Computed effects of mutations in a nanobody against a DUF5615 family PIN-like protein from Rubrivirga

The target is a DUF5615 family PIN-like protein from Rubrivirga, and the sequence shown may be one domain of it.

Target sequence: MHVLLDENVDRKLKRSFDPQHEVVTVREHGWSGKKNGDLLRSAEAEFDVMVTLDKSMQHQQNLPAYDLAVVLITARSNKRSAIEPAMPNVNRVLLTVEPGRLYVIAA

Starting nanobody sequence: DVQLVESGGGLVQPGGSLRLSCAASGDIPRIYSMGWYRQAPGKQRELVATIDNRGTRNYADSVKGRFTISRDNAKNTVYLQMNSLRPEDTAVYYCNAFIETRDGIVYEYWGQGTLVTVSS

Predicted structure:
Amino acid sequence: MHVLLDENVDRKLKRSFDPQHEVVTVREHGWSGKKNGDLLRSAEAEFDVMVTLDKSMQHQQNLPAYDLAVVLITARSNKRSAIEPAMPNVNRVLLTVEPGRLYVIAA
Amino acid sequence: DVQLVESGGGLVQPGGSLRLSCAASGDIPRIYSMGWYRQAPGKQRELVATIDNRGTRNYADSVKGRFTISRDNAKNTVYLQMNSLRPEDTAVYYCNAFIETRDGIVYEYWGQGTLVTVSS
Repeated sequence: MHVLLDENVDRKLKRSFDPQHEVVTVREHGWSGKKNGDLLRSAEAEFDVMVTLDKSMQHQQNLPAYDLAVVLITARSNKRSAIEPAMPNVNRVLLTVEPGRLYVIAA
Repeated sequence: DVQLVESGGGLVQPGGSLRLSCAASGDIPRIYSMGWYRQAPGKQRELVATIDNRGTRNYADSVKGRFTISRDNAKNTVYLQMNSLRPEDTAVYYCNAFIETRDGIVYEYWGQGTLVTVSS
């Protein structure tokens, strides 16, 4: 899977993805500051899935219109140690993601 | 409202067998995958076995050849057949599933856990 990590995700989280995935951060891809629909439209052209901490994605009504899956990790903070407990289930769900779907995983 | 209910845990001697069941109930438009995790005292929770919506099975190395995951799609139920049990298999076994709800969002669900004790 081509995986985009949203800007607020610690880049060291890349180490927790299974090795078959190609993982790039928003910053590494040159998209710093892109928001919401602009980010989703840009990402659907190049990536299979976006991983984010932004809970507002649960209210994104137009997500089915994008050729992009979204994984939301719900954690108490954006620290890597708070997020890493979710990574086994993130890696598992990445095997079956479908475009235009939101997957919510608690850390 | 979705619920996962595990059953089949208990006390068994080394070399014995147990079959765990986990039934998903409630409003379940679509199940993407189901699986089993376990957590022994003082240890981190670990993946044991999974089965996805294509029927692809995956196992932890420690259980390959001894444990078999299967499902009954008509009953939204996953099973874990555990053979040749060893004391190190002693743990609380948790059912896990990714299930789409009516809002079109796929959520992660956990069961309450069922205790398996393997003791001579």

Residues are numbered sequentially along each chain as shown. All structures and binding effects described here are computed predictions; none has been measured in a laboratory.

The first mutant carries two mutations, Ser33Glu in CDR1 and Glu108Tyr in CDR3. It is far inferior by the score, and the starting design remains the best design so far. In that design, Ser33 hydrogen-bonds to the target's Arg92, while Glu108 hydrogen-bonds to the target's Asn89 and to the backbone of its Ala106, and also pairs backbone to backbone with its Val104. The model finds no reliable placement for the mutant, so its new contacts are unknown. Tyrosine lacks the charge of Glu108 and is bulkier, which may cost these polar contacts, but the two mutations are not separated.

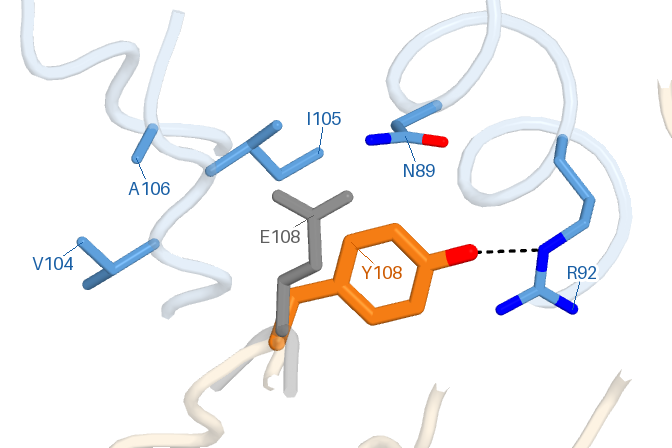
Close-up of Glu108Tyr with the target's Asn89, Arg92, Val104, Ile105 and Ala106; the old side chain is gray, the new one orange and the target's residues blue. In every panel, a dashed line is a polar contact in that particular model; the text goes by what most predictions agree on, which may be fewer bonds.

The next mutant combines Arg30Tyr in CDR1 with Asn96Glu in CDR3. Predicted binding is greatly reduced, and the best design so far is unchanged. Arg30 forms a salt bridge with the target's Glu98, although it also sits near the like charge of the target's Arg101. Asn96 hydrogen-bonds to the target's Arg92. Neither replacement can be placed with confidence. Tyrosine has no positive charge to offer Glu98, a plausible contribution to the loss. A glutamate near Arg92 looks favorable on charge alone, so the contacts do not explain why the pair fares so badly.

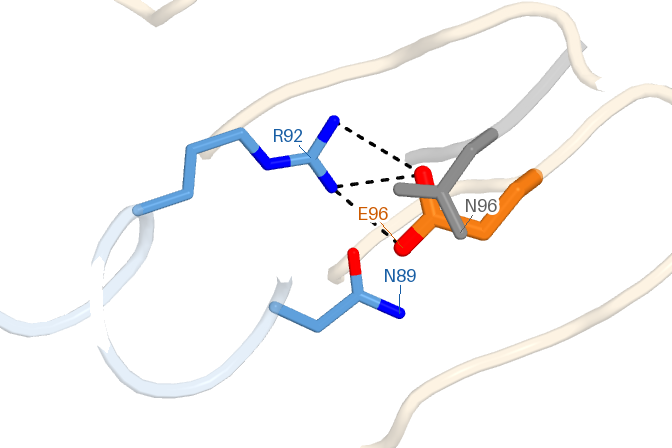
Close-up of Asn96Glu with the target's Asn89 and Arg92.

Asn96Met and Phe98Asp, both in CDR3, come together in the following mutant. They are expected to hurt binding badly, and neither is carried forward. Asn96 supplies a hydrogen bond to the target's Arg92, and Phe98 lies against the target's Asn89, Arg92, Val93 and Ile105. Once both are replaced, the model no longer settles on a way of docking the nanobody. The likely problem is polarity: aspartate is small and charged where Phe98 offers a broad hydrophobic surface, while methionine gives up a polar group. How much each mutation contributes is unknown.

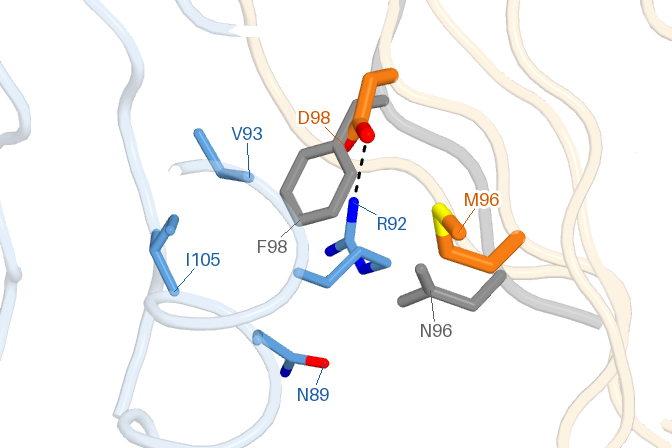
Close-up of Phe98Asp and Asn96Met with the target's Asn89, Arg92, Val93 and Ile105.

Glu100Arg and Gly104Ser, again in CDR3, make up another double mutant. It is much inferior by the score, so the best design so far stays in place. Glu100 forms a salt bridge with the target's Arg101, and Gly104 makes only slight contact with that same arginine. No dependable arrangement is predicted for the mutant. The charge reversal is a reasonable suspect, since Arg100 would bring a positive side chain toward a positive target residue. The part played by Gly104Ser cannot be told from this pair.

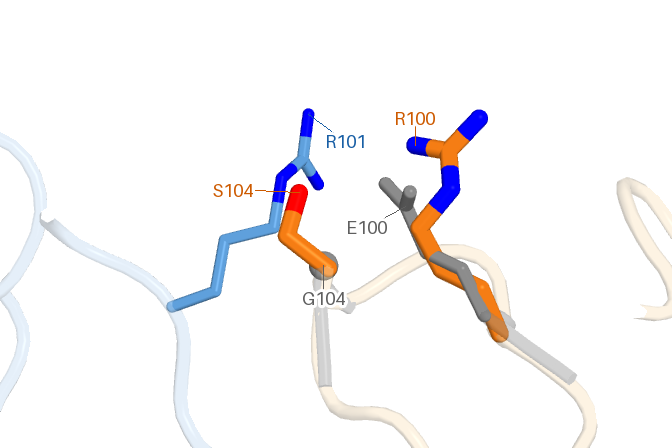
Close-up of Glu100Arg and Gly104Ser with the target's Arg101.

A further mutant joins Thr50Asp in CDR2 to Phe98Lys in CDR3. Predicted binding is reduced by a large margin, and both mutations are dropped. Thr50 rests against the target's Arg92, and Phe98 covers Asn89, Arg92, Val93 and Ile105 of the target. The computed complex is too uncertain to show what the new residues do. Lysine would exchange an aromatic ring for a positive charge beside the positive Arg92, which probably suits this patch poorly. Thr50Asp could in principle attract Arg92, but its own effect is hidden by the pairing.

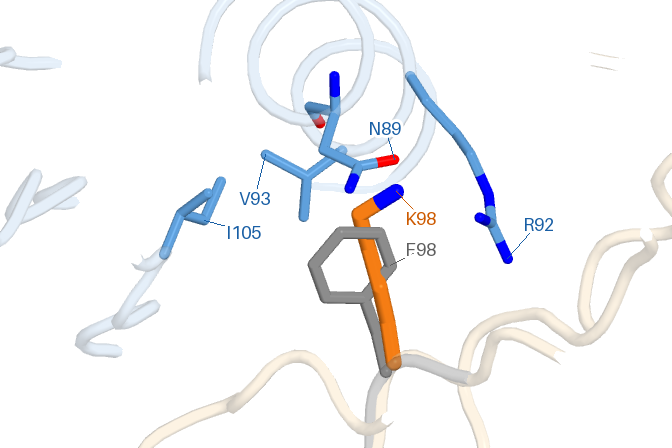
Close-up of Phe98Lys, laid onto the earlier design's pose, with the target's Asn89, Arg92, Val93 and Ile105.

Glu100Tyr and Val106Arg are introduced together in CDR3. This mutant is far inferior by the score, leaving the best design so far as it was. Glu100 holds its salt bridge with the target's Arg101. Val106 pairs through its backbone with the target's Leu102 and Val104, and its side chain sits against the target's Tyr103. The mutant has no trustworthy predicted pose. One mutation removes a negative charge near Arg101 and the other adds a positive one in the same region, so an unfavorable charge balance is a likely reason.

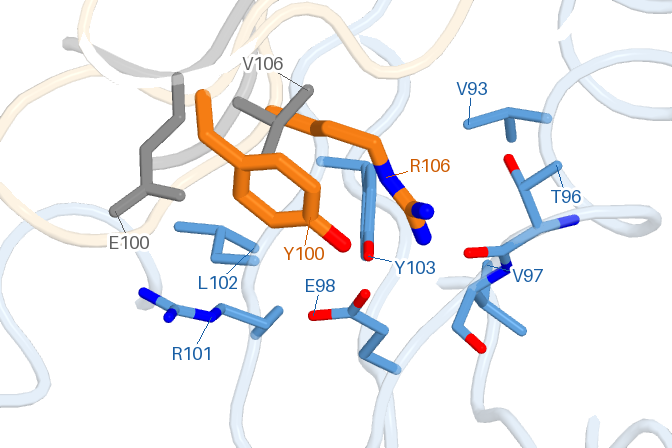
Close-up of Val106Arg and Glu100Tyr, laid onto the earlier design's pose, with the target's Val93, Thr96, Val97, Glu98, Arg101, Leu102 and Tyr103.

Val106Ile is tried alone in CDR3. Predicted binding is essentially unchanged, and valine is kept in the best design so far. Ile106 retains the backbone hydrogen bonds with the target's Leu102 and Val104 and still touches Tyr103, while adding contact with Arg101. Elsewhere, Gly104 gains a backbone hydrogen bond to the target's Arg101, and Ile105 reaches the target's Gln58. Isoleucine is only slightly larger than valine and equally hydrophobic, which fits the lack of harm, but the extra contacts bring no predicted gain.

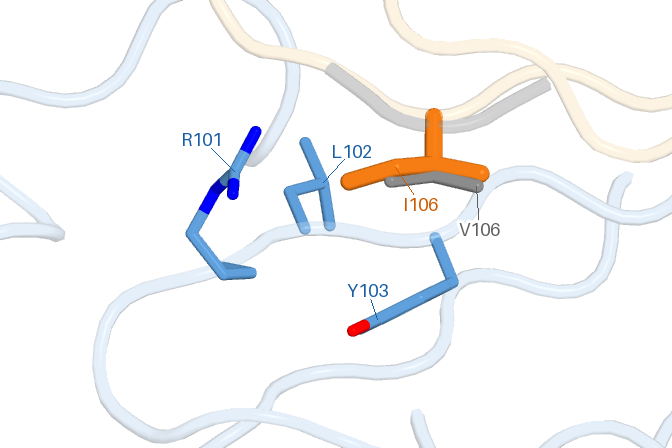
Close-up of Val106Ile with the target's Arg101, Leu102 and Tyr103.

Tyr32Ile in CDR1 and Phe98His in CDR3 form the next pair. They are expected to hurt severely, and the best design so far does not change. Tyr32 hydrogen-bonds to the target's Glu98 and lies against both Glu98 and Tyr103, while Phe98 covers Asn89, Arg92, Val93 and Ile105. The predicted placement of the mutant is unreliable. Isoleucine cannot make the side-chain hydrogen bond to Glu98, and histidine is more polar than phenylalanine, so both changes may weaken the fit. The result does not say which matters more.

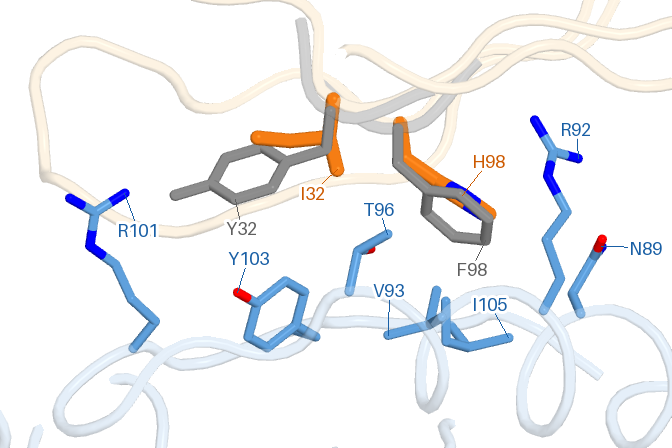
Close-up of Phe98His and Tyr32Ile with the target's Asn89, Arg92, Val93, Thr96, Arg101, Tyr103 and Ile105.

Tyr32His is now tested by itself in CDR1. The mutant is superior by the score, and it becomes the best design so far. His32 keeps contact with the target's Tyr103 but loses the hydrogen bond to Glu98 and the contact with that residue. Glu100 of the nanobody also shifts its surroundings, gaining contact with the target's Arg101 but coming near the like charge of Glu98. On balance, these contacts do not account for the improvement. They show only that the tyrosine's bond to Glu98 is not required for a better prediction.

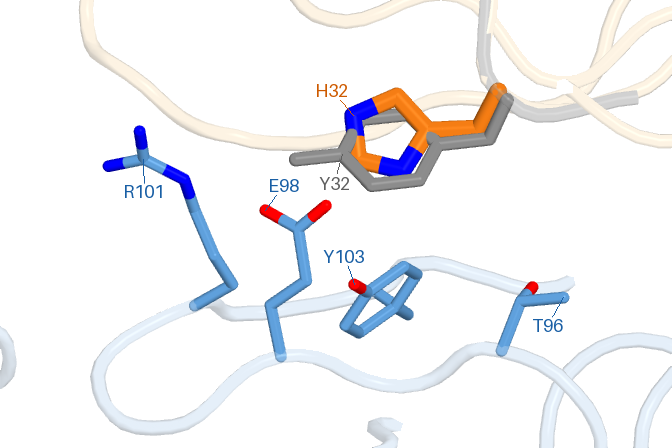
Close-up of Tyr32His with the target's Thr96, Glu98, Arg101 and Tyr103.

Asp52Asn in CDR2 and Glu108Asp in CDR3 are added to that design. Together they are expected to help, and both are carried forward in the new best design so far. Asn52 stays against the target's Thr96, as Asp52 did. Asp108 keeps the hydrogen bond to Asn89, adds one to the backbone of Ala106, pairs backbone to backbone with Val104 and touches Ile105, all on the target. In addition, the backbones of Asn96 and Gly104 bond to the target's Arg92 and Arg101, and Val106 reaches Arg101. His32 loses its firm contact with Tyr103. The shorter acid may suit the edge strand better, but credit for the gain cannot be divided.

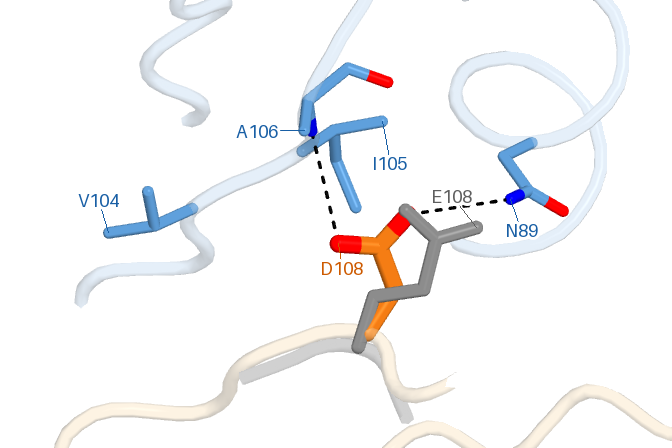
Close-up of Glu108Asp with the target's Asn89, Val104, Ile105 and Ala106.

Gly35Asp is a single mutation in CDR1. Predicted binding is greatly reduced, so Gly35 is retained. The glycine makes only slight contact with the target's Arg92, whereas Asp35 touches that arginine and forms a salt bridge with it. At the same time, the backbone hydrogen bond from the nanobody's Asn96 to Arg92 disappears. The added side chain may disturb its surroundings, since glycine has none, but the listed contacts alone do not explain so large a loss. A new salt bridge is clearly no guarantee of a better prediction.

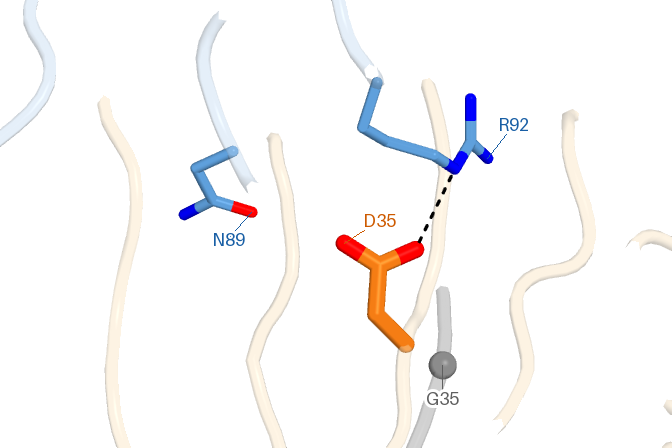
Close-up of Gly35Asp with the target's Asn89 and Arg92.

Arg30Thr in CDR1 is paired with Tyr107Ser in CDR3. The mutant is far inferior by the score, and the best design so far stands. Arg30 forms a salt bridge with the target's Glu98, and Tyr107 lies against the target's Val104. With both replaced, the model offers no firm docking arrangement. Threonine is uncharged and serine is much smaller than tyrosine, so lost charge pairing and lost surface contact are both plausible causes. Their shares remain unresolved.

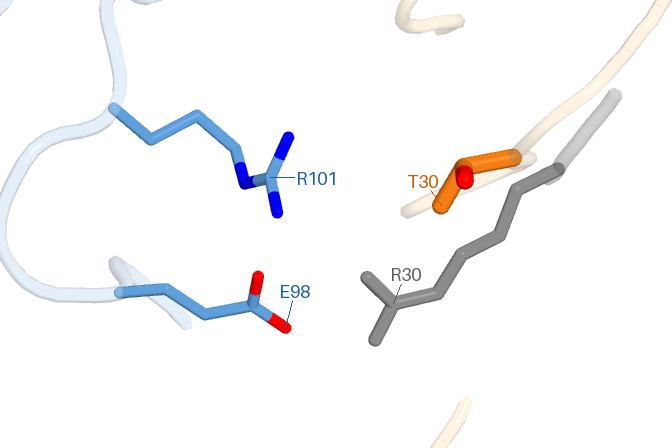
Close-up of Arg30Thr, laid onto the earlier design's pose, with the target's Glu98 and Arg101.

Val106Lys, another single mutation in CDR3, follows. It is expected to hurt binding strongly, and it is not adopted. Val106 touches the target's Arg101 and Tyr103 and shares backbone hydrogen bonds with Leu102 and Val104. The lysine mutant cannot be docked with any certainty. Lysine places a positive charge near the target's Arg101, where valine is neutral, and that repulsion is the probable difficulty.

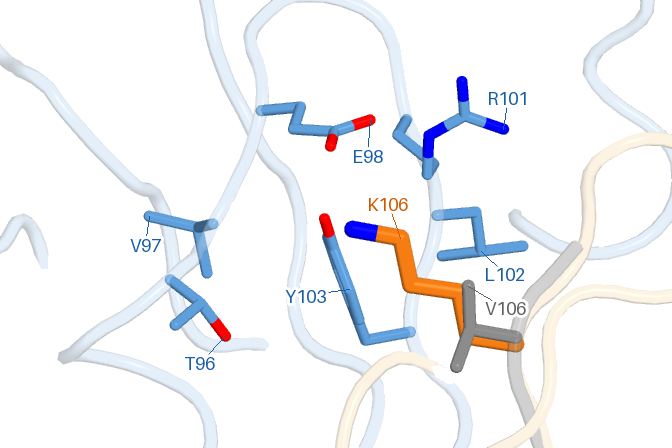
Close-up of Val106Lys, laid onto the earlier design's pose, with the target's Thr96, Val97, Glu98, Arg101, Leu102 and Tyr103.

Ser33Asp in CDR1 and Asp103Asn in CDR3 are combined next. Predicted binding is improved, and both mutations enter the best design so far. Ser33 has a hydrogen bond to the target's Arg92, which Asp33 replaces with a salt bridge. Residue 103 has no steady target contact before or after its change. Two framework residues also gain contacts: Tyr37 with the target's Pro88 and Asn89, and Leu47 with Arg92. Opposite charges at Asp33 and Arg92 offer a sensible reason for the gain, though a contribution from Asp103Asn cannot be excluded.

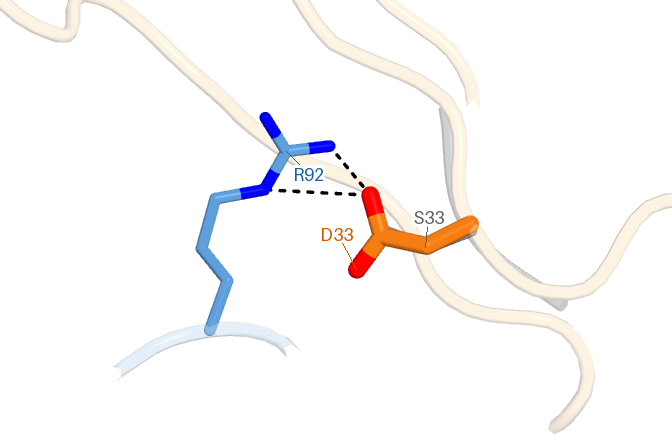
Close-up of Ser33Asp with the target's Arg92.

The next mutant reverts CDR1 with His32Tyr and alters CDR3 with Asp108Ala. It is much inferior by the score, and neither mutation is kept. His32 has only slight contact with the target's Glu98, Arg101 and Tyr103; Tyr32 restores the hydrogen bond to Glu98 and the contact with Glu98 and Tyr103. Ala108 keeps the backbone pairing with Val104 but loses the side-chain hydrogen bonds to Asn89 and to the backbone of Ala106. The new framework contacts of Tyr37 and Leu47 vanish too. Alanine's lack of a polar group is a likely cause, but this pair alone cannot prove it.

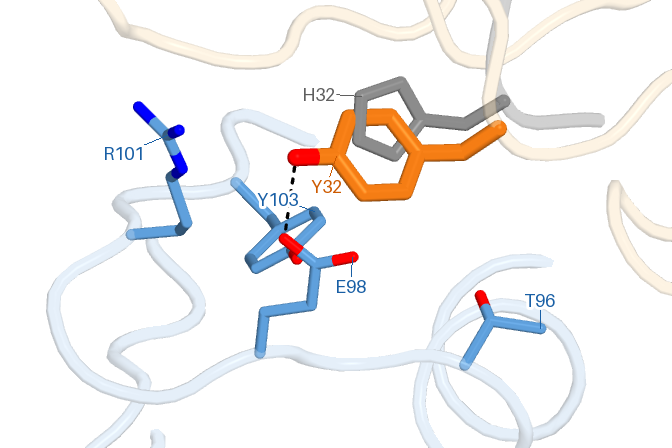
Close-up of His32Tyr with the target's Thr96, Glu98, Arg101 and Tyr103.

Ile105Leu and Val106Pro sit side by side in CDR3. Predicted binding is sharply reduced, and the best design so far is retained. Ile105 rests against the target's Leu102, while Val106 touches Arg101 and Tyr103 and pairs through its backbone with Leu102 and Val104. No convincing pose emerges for the mutant. Proline is generally a poor fit for paired backbone hydrogen bonding, so it may disrupt this stretch. Leucine is similar to isoleucine in size and polarity, but its separate effect is untested.

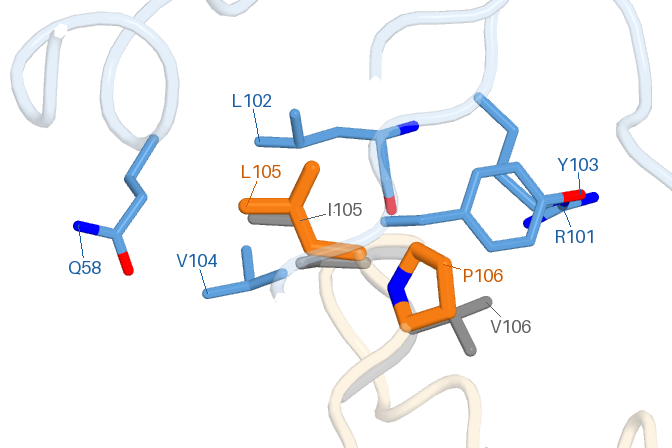
Close-up of Val106Pro and Ile105Leu, laid onto the earlier design's pose, with the target's Gln58, Arg101, Leu102, Tyr103 and Val104.

Asp108Ala is then made alone in CDR3. It is expected to hurt by a large margin, and Asp108 stays. Ala108 has only slight contact with the target's Asn89 and Val104, having lost the hydrogen bonds to Asn89 and to the backbone of Ala106, the backbone pairing with Val104 and the contact with Ile105. The framework contacts of Tyr37 and Leu47 are lost as well. This mutant isolates the change: removing the acid is enough for a severe predicted loss, probably because alanine cannot replace its polar bonds.

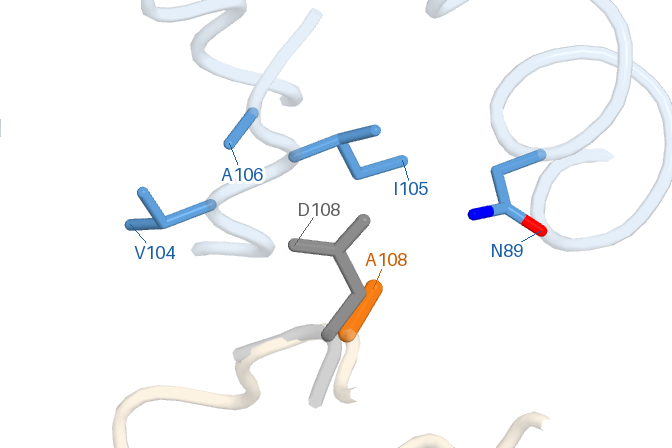
Close-up of Asp108Ala with the target's Asn89, Val104, Ile105 and Ala106.

Phe98Ala and Glu100Ser are placed together in CDR3. The mutant is far inferior by the score, and the best design so far is unaltered. Phe98 lies against the target's Asn89, Arg92 and Val93, and Glu100 forms a salt bridge with Arg101. The model cannot settle the mutant on the target. Alanine offers far less hydrophobic surface than phenylalanine, and serine carries no charge, so either loss could matter.

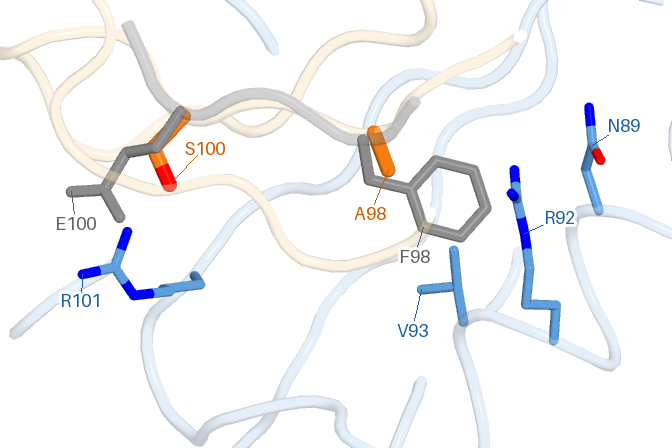
Close-up of Phe98Ala and Glu100Ser with the target's Asn89, Arg92, Val93 and Arg101.

Val106Trp, a single CDR3 mutation, is also tried. Predicted binding is greatly reduced, and Val106 remains. The valine touches the target's Arg101 and Tyr103 and keeps backbone hydrogen bonds with Leu102 and Val104. The tryptophan version has no reliable computed placement. Tryptophan is hydrophobic but much larger than valine, so size is the likely obstacle.

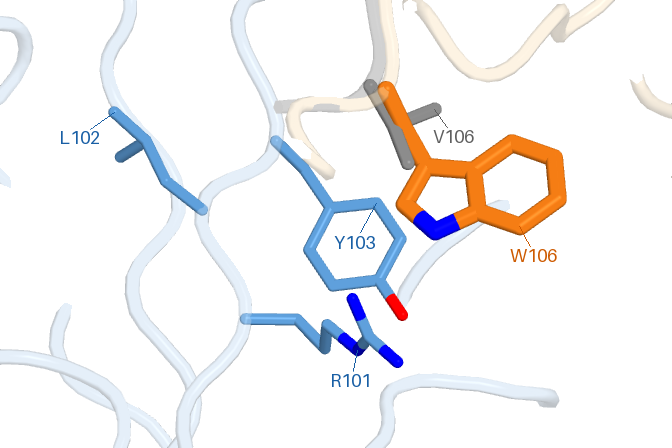
Close-up of Val106Trp with the target's Arg101, Leu102 and Tyr103.

The overall best design is therefore the one carrying Tyr32His, Ser33Asp, Asp52Asn, Asp103Asn and Glu108Asp. Its predicted binding is far better than that of the starting design.

Final nanobody sequence: DVQLVESGGGLVQPGGSLRLSCAASGDIPRIHDMGWYRQAPGKQRELVATINNRGTRNYADSVKGRFTISRDNAKNTVYLQMNSLRPEDTAVYYCNAFIETRNGIVYDYWGQGTLVTVSS

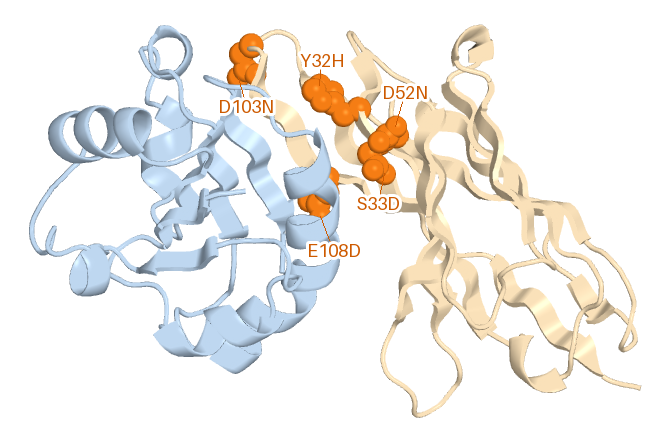
The whole final complex, with the target in pale blue, the binder in pale orange and the side chains that differ from the start as orange spheres.

For this target, the predictions favor a binder that meets the positive Arg92 and Arg101 with well-placed acids and lines the strand from Arg101 to Ala106 with CDR3. Position 108 has the clearest need: a side chain that can hydrogen-bond to Asn89 and the backbone of Ala106. Aspartate serves in the best design, and alanine alone is severely harmful. Position 106 wants a compact hydrophobic residue. Valine and isoleucine score alike, while lysine and tryptophan each fail alone; arginine and proline fail only in pairs.

At position 33, aspartate facing Arg92 looks favorable, although it arrived with Asp103Asn, and glutamate failed alongside another mutation. Acid placement matters, because Gly35Asp also reaches Arg92 and is strongly disfavored. Position 32 accepts histidine better than tyrosine, for reasons the contacts leave open.

Other lessons are more tentative because the mutations came in pairs. Position 98 appears to want phenylalanine's large hydrophobic ring, as aspartate, lysine, histidine and alanine all appear in failed mutants. Glutamate at 100 and arginine at 30 are best kept for their salt bridges with Arg101 and Glu98, and Asn96 for its hydrogen bonding near Arg92. The predictions advise against positive charge beside Arg101, oversized side chains at 106 and the loss of polar groups at 108.